# Fitting a minibinder to the edge of a leucine-rich repeat

An exposed β-strand poses a double chemical problem: its backbone needs hydrogen-bond partners in the right register, while the nonpolar side chains beside it need a cover of matching shape. Here the strand belonged to a leucine-rich repeat-containing N-terminal plant-type domain-containing protein from the BOP clade of grasses, and its partner was a 67-residue minibinder. All structures and binding effects below were computed, not measured.

Target sequence: MFMPKSPMDTLHFSCIQIAIALLLFTHANSTTEGSTSALHPNDAIPSCVAGEKSALLAFRAGLSDPANLLSSWKGDDCCRWKGVYCSNRTGHVVKLDLRGDESRQMLAGNISSSLLGLDHLRYLDLSCNSFDKIQMPEFMGSLHQLRYLDLSASLFIGRIPPQLGNLSNLWYLNLGSDE

Starting binder: MSEEEKKEIKKIYKEINEDLQEAIDIAIKENDEEALELLKELMRDFVKFVGNNPDYKGNLKISFGPE

Folding the sequences together gives this model.
Amino acid sequence: MFMPKSPMDTLHFSCIQIAIALLLFTHANSTTEGSTSALHPNDAIPSCVAGEKSALLAFRAGLSDPANLLSSWKGDDCCRWKGVYCSNRTGHVVKLDLRGDESRQMLAGNISSSLLGLDHLRYLDLSCNSFDKIQMPEFMGSLHQLRYLDLSASLFIGRIPPQLGNLSNLWYLNLGSDE
Amino acid sequence: MSEEEKKEIKKIYKEINEDLQEAIDIAIKENDEEALELLKELMRDFVKFVGNNPDYKGNLKISFGPE
């Protein structure tokens, strides 16, 4: 049981915790789960990929959206849907920005693993929504291309899934809310 | 686990997050790519460590600079 009593003790504790993390790191390091990328021909079409459109529609089906935030999610080209951003070179979905608005209705319901069908997704923002009946999904640790993940202020219950530590490409991570 | 113990663990994890972020900010300022790669590995291990504690629910925010 740790009970530091002074600023000097707190600083000493922080250094010790970093050192312990480094020691544990030498035994638990798993960098061999490194990225795998399939090289694609340069003739990729810049419009919505049909399998990714299907993944997005399955994802929408699990959500509760009383404010109709996803009303633009119609038509053949998912790259024109609000919050959906595709690569200009390949047409793959690379960014999904569904940040809610605290002064308005928010997304709720379930977050479907159909998002795993977005093999090129680099940016996912589901912050400021109302997912107060589910935990953060463990499957998000399998979105290996993610560089940006924001799940903050969305009322998720339960613990942070340790599987998020499998995301080896992250440069931004924001989970939970400060109290 | 007591409420006092939960509060102390939360404080420790918050301090580790802040120290890790400070180290990241310094490594970015000095353009130290080797330190940044090490710090990314530490961030991932920290996430796994925190996630394996079922009682922890608090902030975890780490940024390696603007996109």

In the starting model, binder Leu60, Ile62 and Phe64 paired backbone to backbone with target Leu175, Leu173 and Trp171, respectively. The binder's second helix lay across target Pro162, Leu164, Gly165 and Ser168. A script chose the edits, and each mutant was built from and compared with the best design so far, called the working design.

## 1. Glutamate in place of Asp19

Binder Asp19, in the first helix, had no steady contact with the target. With glutamate there, the model predicted unaltered binding, and the edit was not kept.

The longer side chain grazed target Leu22. The pose shifted, bringing binder Ile12 and Ile16 against target Leu11 and Cys15, while binder Asn59 lost its packing against target Ser177. These changes may have offset one another.

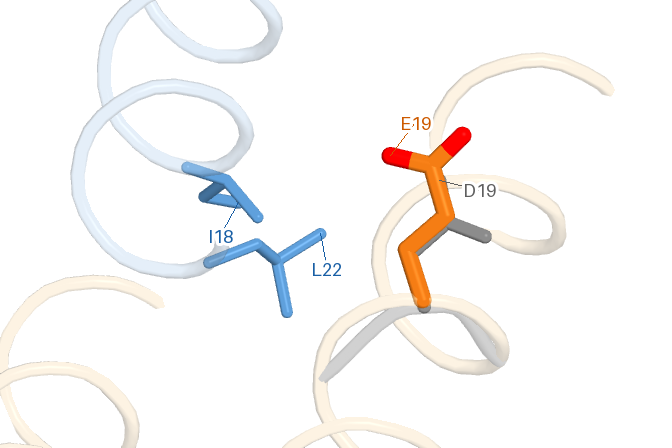
Glutamate (orange) in place of binder Asp19 (gray), with target Ile18 and Leu22 (blue) and the old binder laid onto the new pose. Here and below, any dashes link polar atoms that lie close in one sampled model; the description keeps to bonds found in a majority of the models.

## 2. Methionine in place of Phe64

Binder Phe64, in the loop after the strand, rested against target Trp171 and shared a backbone hydrogen bond with it. Per the model, methionine moved binding downward, so phenylalanine stayed.

Methionine kept both interactions, but the binder shifted and its Leu60 parted from target Leu173. A flat, rigid ring probably seated this segment against the tryptophan better than a flexible thioether did.

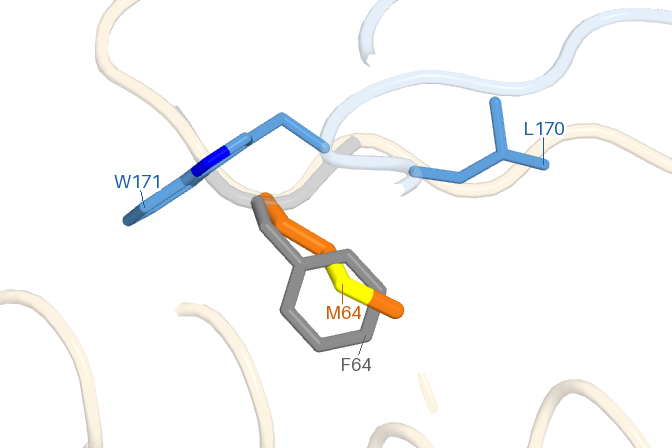
Methionine in place of binder Phe64, superimposed beside target Leu170 and Trp171.

## 3. Tyrosine in place of Ile62

Ile62, in the binder's strand, met target Leu173 through a backbone hydrogen bond alone. With tyrosine there, the target was expected to be held more tightly, and this mutant became the working design.

Tyr62 preserved the bond and also packed against Leu173. In the shifted pose, binder Asn59 and Leu60 lost their packing with target Ser177 and Leu173, respectively. Laying an aromatic face against the leucine apparently outweighed those losses.

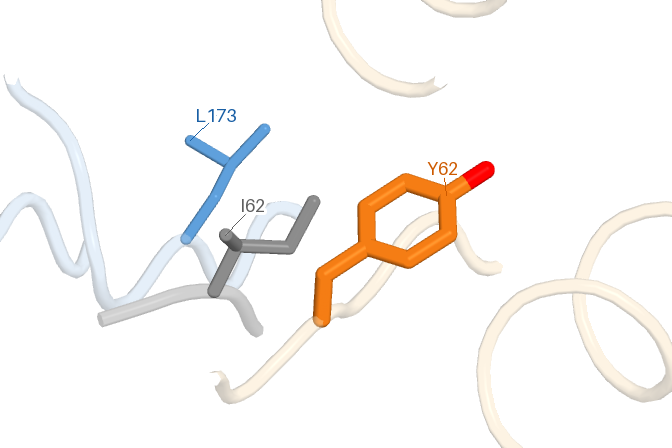
Tyrosine in place of binder Ile62, with target Leu173.

## 4. Leucine in place of Gly65

Gly65, in the binder's C-terminal loop, only brushed target Trp171. The leucine substitution enhanced predicted affinity and was carried forward alongside Tyr62.

The pose adjusted, and Leu65 nestled against target Tyr148, Trp171 and Tyr172. The likely benefit was burial of aromatic surface that glycine, having no side chain, could not cover.

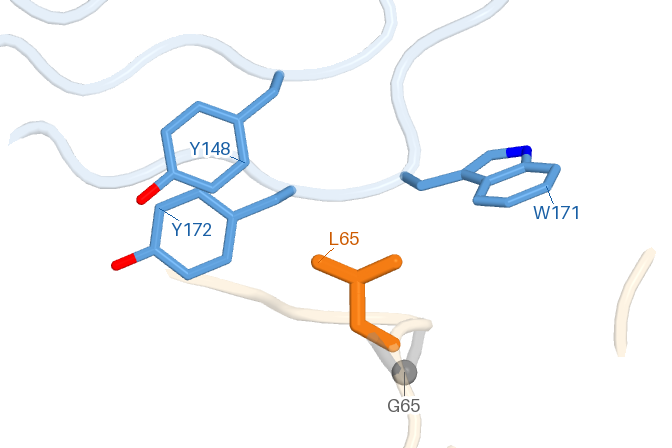
Leucine in place of binder Gly65, superimposed beside target Tyr148, Trp171 and Tyr172.

## 5. Lysine in place of Glu33

This edit reversed the charge at binder Glu33, a second-helix residue with no consistent target partner. Computed binding held steady against the working design, which kept its glutamate.

Lysine reached target Thr32 but formed no salt bridge. Such a peripheral touch probably buried too little surface to matter.

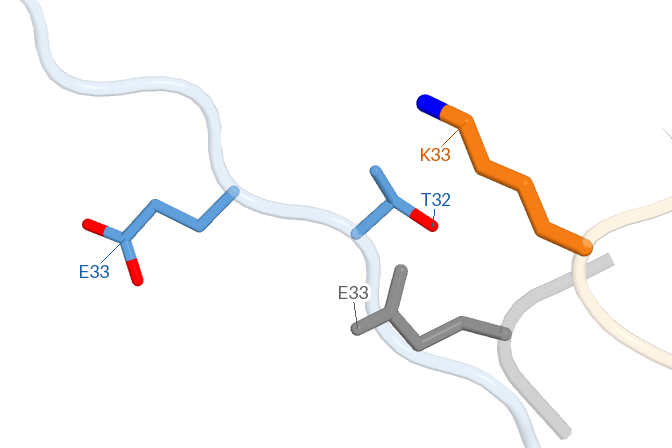
Lysine in place of binder Glu33, with the target's Thr32 and its own Glu33.

## 6. Isoleucine in place of Leu42

Binder Leu42, also in the second helix, made no lasting contact with the target at this stage. The model returned essentially unaltered binding for isoleucine, and leucine remained.

Although the pose moved, isoleucine found no partner either. Exchanging these isomers preserved size and hydrophobicity, so the target presumably met much the same surface.

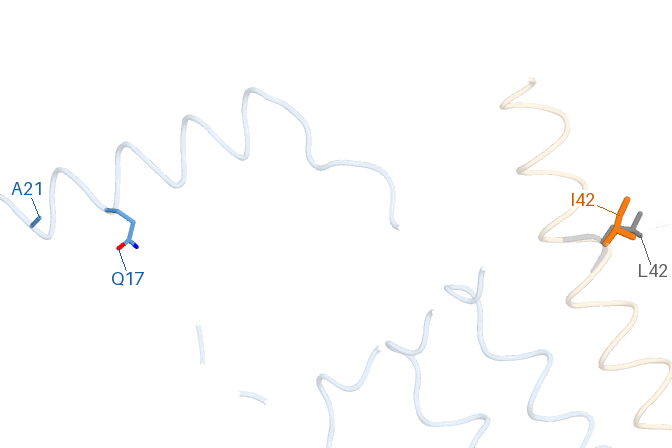
Isoleucine in place of binder Leu42, with target Gln17 and Ala21.

## 7. Leucine in place of Lys61

In the working design, the binder's strand residue Lys61 leaned on target Asn174. After the change to leucine, modelled binding fell, and the edit was dropped.

Leucine touched target Tyr172 as well as Asn174, and the pose shifted. An added contact thus did not guarantee a better design. A branched, nonpolar group may have been a poor neighbour for the asparagine amide, though the contacts alone did not explain the loss.

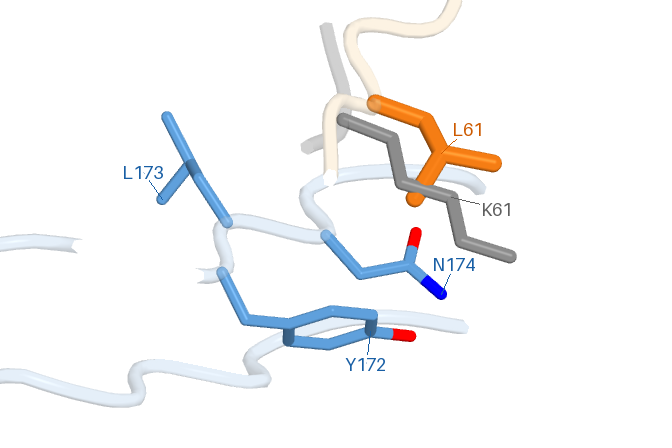
Leucine in place of binder Lys61, with target Tyr172, Leu173 and Asn174.

## 8. Leucine in place of Glu8

Binder Glu8, in the first helix, had no stable hold on the target. With leucine there, the target was predicted to be held about as tightly as before, so the working design stood.

The binder shifted, but leucine also remained unpartnered. Extra hydrophobicity seemed to offer nothing without a target surface to cover.

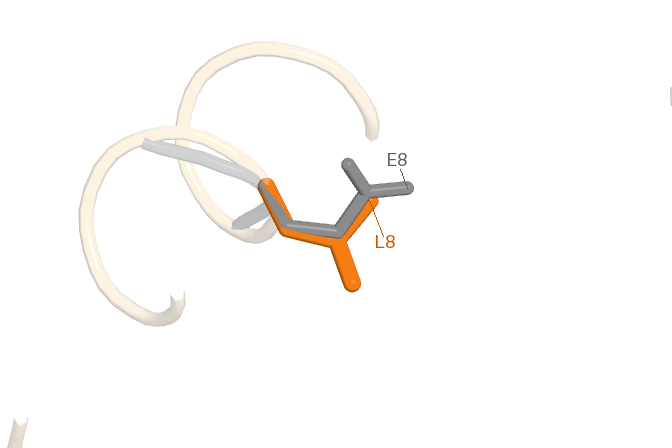
Leucine in place of binder Glu8, superimposed, with no target residue near enough to draw.

## 9. Tryptophan in place of Tyr62

Binder Tyr62 both lay against target Leu173 and paired with its backbone. The tryptophan substitution reduced predicted affinity, and tyrosine was retained.

Tryptophan kept those interactions and reached target Leu170 and Trp171, while a shift in pose brought binder Ile16 against the target's own Ile16. Since tyrosine had outperformed both isoleucine and tryptophan, the position seemed to suit a ring of moderate size. The larger indole may have fitted only at the cost of a poorer overall seating.

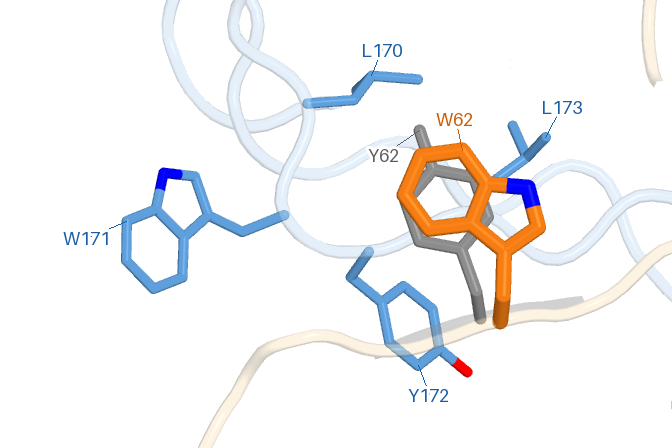
Tryptophan in place of binder Tyr62, with target Leu170, Trp171, Tyr172 and Leu173.

## 10. Leucine in place of Ile12

Ile12, in the binder's first helix, sat against target Leu11. With leucine, computed binding stayed level with that of the working design, and the edit was set aside.

The new side chain had no steady target contact. Losing the touch on Leu11 at no evident cost suggested that it had contributed little.

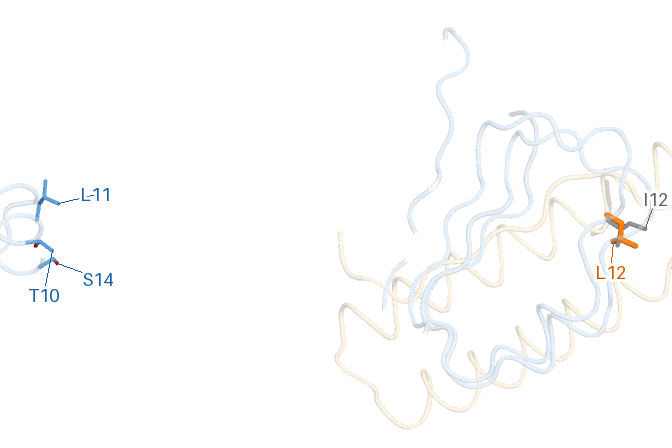
Leucine in place of binder Ile12, with target Thr10, Leu11 and Ser14.

## 11. Glycine in place of Lys61

This edit removed the side chain that binder Lys61 rested on target Asn174. The model indicated unaltered binding, and lysine stayed.

In a shifted pose, glycine only skimmed target Leu173 and Asn174. The lysine side chain therefore appeared dispensable, and the earlier setback with leucine more likely came from what leucine introduced than from the loss of positive charge.

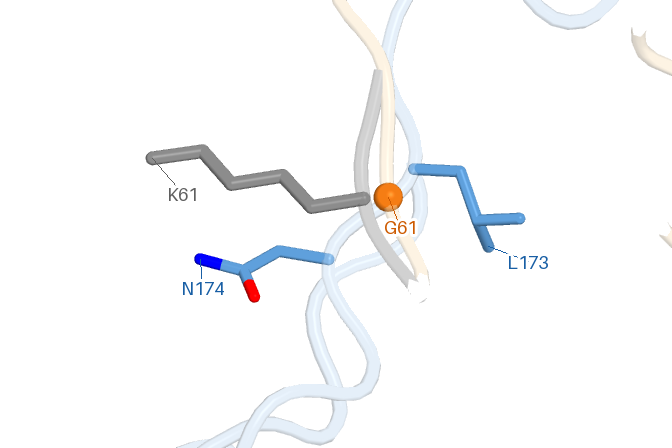
Glycine in place of binder Lys61, superimposed beside target Leu173 and Asn174.

## 12. Phenylalanine in place of Leu60

Leu60, at the start of the binder's strand, packed against target Ile160 and Leu175 and hydrogen-bonded to the latter's backbone. Per the model, binding declined with phenylalanine, so leucine was kept.

The ring touched target Leu173 and Leu175, and the backbone bond survived, but contact with Ile160 disappeared. As the pose moved, binder Lys48 also lost a hydrogen bond to target Asn166. The rigid ring probably fitted this aliphatic patch less well, disturbing the helix contacts too.

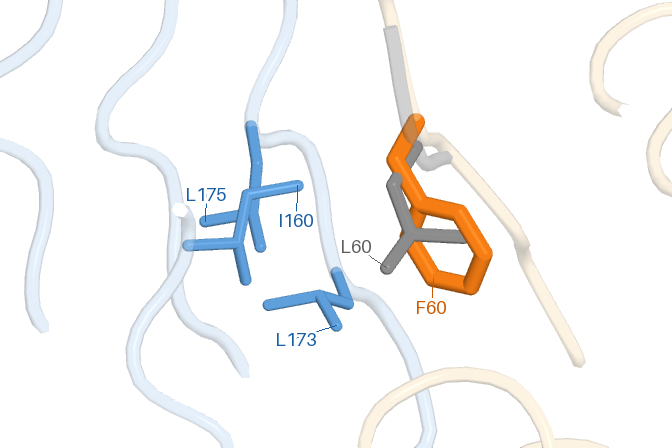
Phenylalanine in place of binder Leu60, with target Ile160, Leu173 and Leu175.

## 13. Glutamine in place of Ala23

Binder Ala23, in the first helix, had no regular target partner. The glutamine mutant was expected to hold the target about equally well and was not adopted.

Despite its greater reach and a change of pose, glutamine made no steady contact. Its amide presumably remained in solvent.

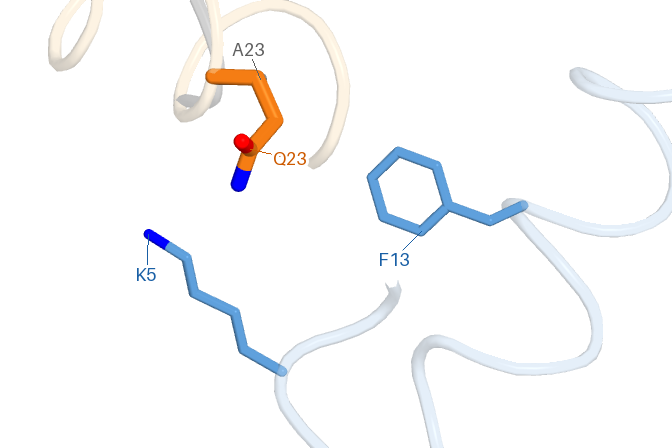
Glutamine in place of binder Ala23, superimposed beside target Lys5 and Phe13.

## 14. Valine in place of Ile9

Binder Ile9, another first-helix residue, lacked any persistent target contact. The valine substitution was neutral for predicted affinity, and isoleucine remained.

Valine did not engage the target either, so trimming one carbon probably left the interface undisturbed.

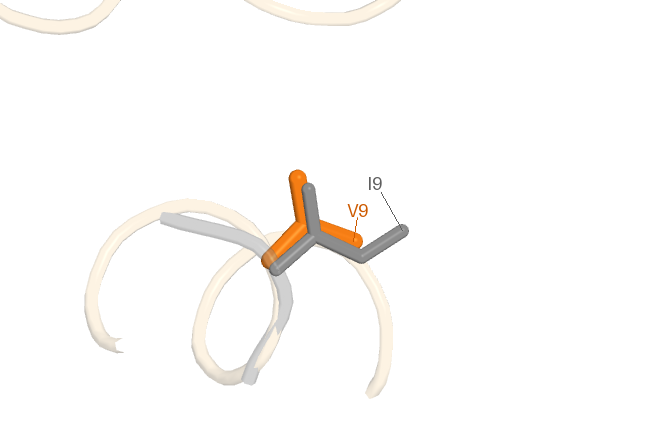
Valine in place of binder Ile9, superimposed, with no target residue near enough to draw.

## 15. Serine in place of Asn59

Binder Asn59, in the loop entering the strand, touched target Gly176 and hydrogen-bonded to the backbone of target Ser177. With serine, computed binding improved, and the edit joined Tyr62 and Leu65 in the working design.

Ser59 lay against Ser177 and hydrogen-bonded to target Asp178 through both backbone and side chain. In the new pose, binder Lys10 packed against Asp178 and bonded to its backbone, while binder Lys14 formed a salt bridge with it. The shorter side chain plausibly let this acidic residue settle among the hydroxyl and the lysines.

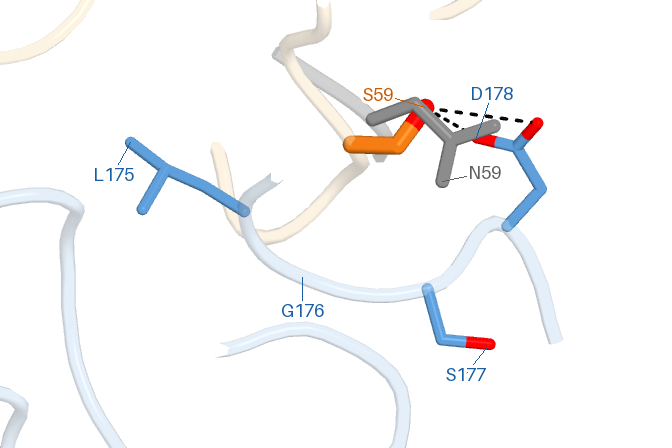
Serine in place of binder Asn59, with target Leu175, Gly176, Ser177 and Asp178.

## 16. Leucine in place of Asp45

Asp45, in the binder's second helix, made only glancing contact with target Phe25. For leucine, the model gave unaltered binding, and aspartate was retained.

The pose shifted, and leucine established no steady contact. A nearby aromatic ring was apparently not enough without the geometry to pack against it.

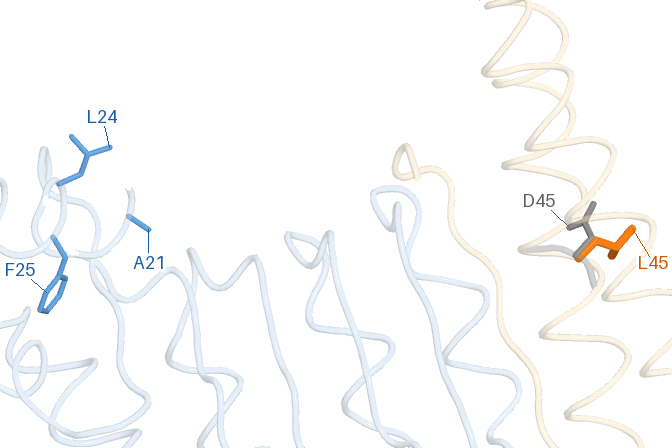
Leucine in place of binder Asp45, with target Ala21, Leu24 and Phe25.

## What the predictions favored

The best design carried serine in place of Asn59, tyrosine in place of Ile62 and leucine in place of Gly65. It was predicted to bind far better than the starting binder, and its interface was modelled with confidence.

Final binder: MSEEEKKEIKKIYKEINEDLQEAIDIAIKENDEEALELLKELMRDFVKFVGNNPDYKGSLKYSFLPE

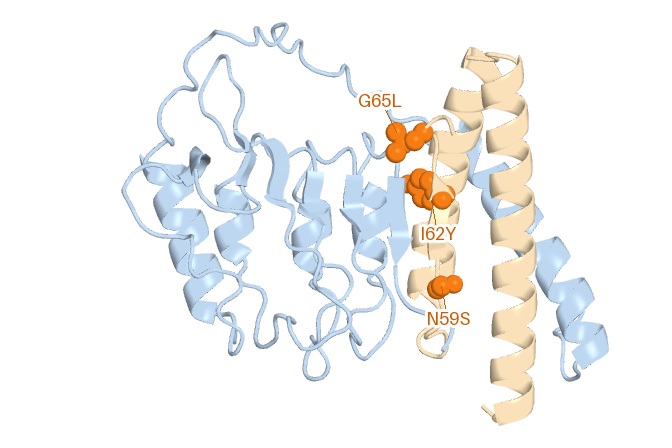
The whole final complex, with the target pale blue, the binder pale orange, and binder Ser59, Tyr62 and Leu65 as orange spheres.

The predictions favored a binder whose positions 60, 62 and 64 paired with the target's strand backbone, supported by a helix that laid Val47, Lys48 and Asn52 over the target surface around Pro162 and Gly165. Along the paired segment, they favored leucine at 60 against target Ile160, tyrosine at 62 against target Leu173, and phenylalanine at 64 against target Trp171.

The two ends called for different chemistry. At binder position 65, a nonpolar leucine covered target Tyr148, Trp171 and Tyr172. At position 59, a small hydrogen-bonding serine met target Asp178, joined by binder Lys10 and Lys14.

The changes to avoid, by these predictions, were phenylalanine at 60, leucine at 61, tryptophan at 62 and methionine at 64, while the edits tried at peripheral helix positions made little difference. The modelled target favored side chains matched in size and polarity along its strand edge, and extra bulk or hydrophobicity helped only where it fitted.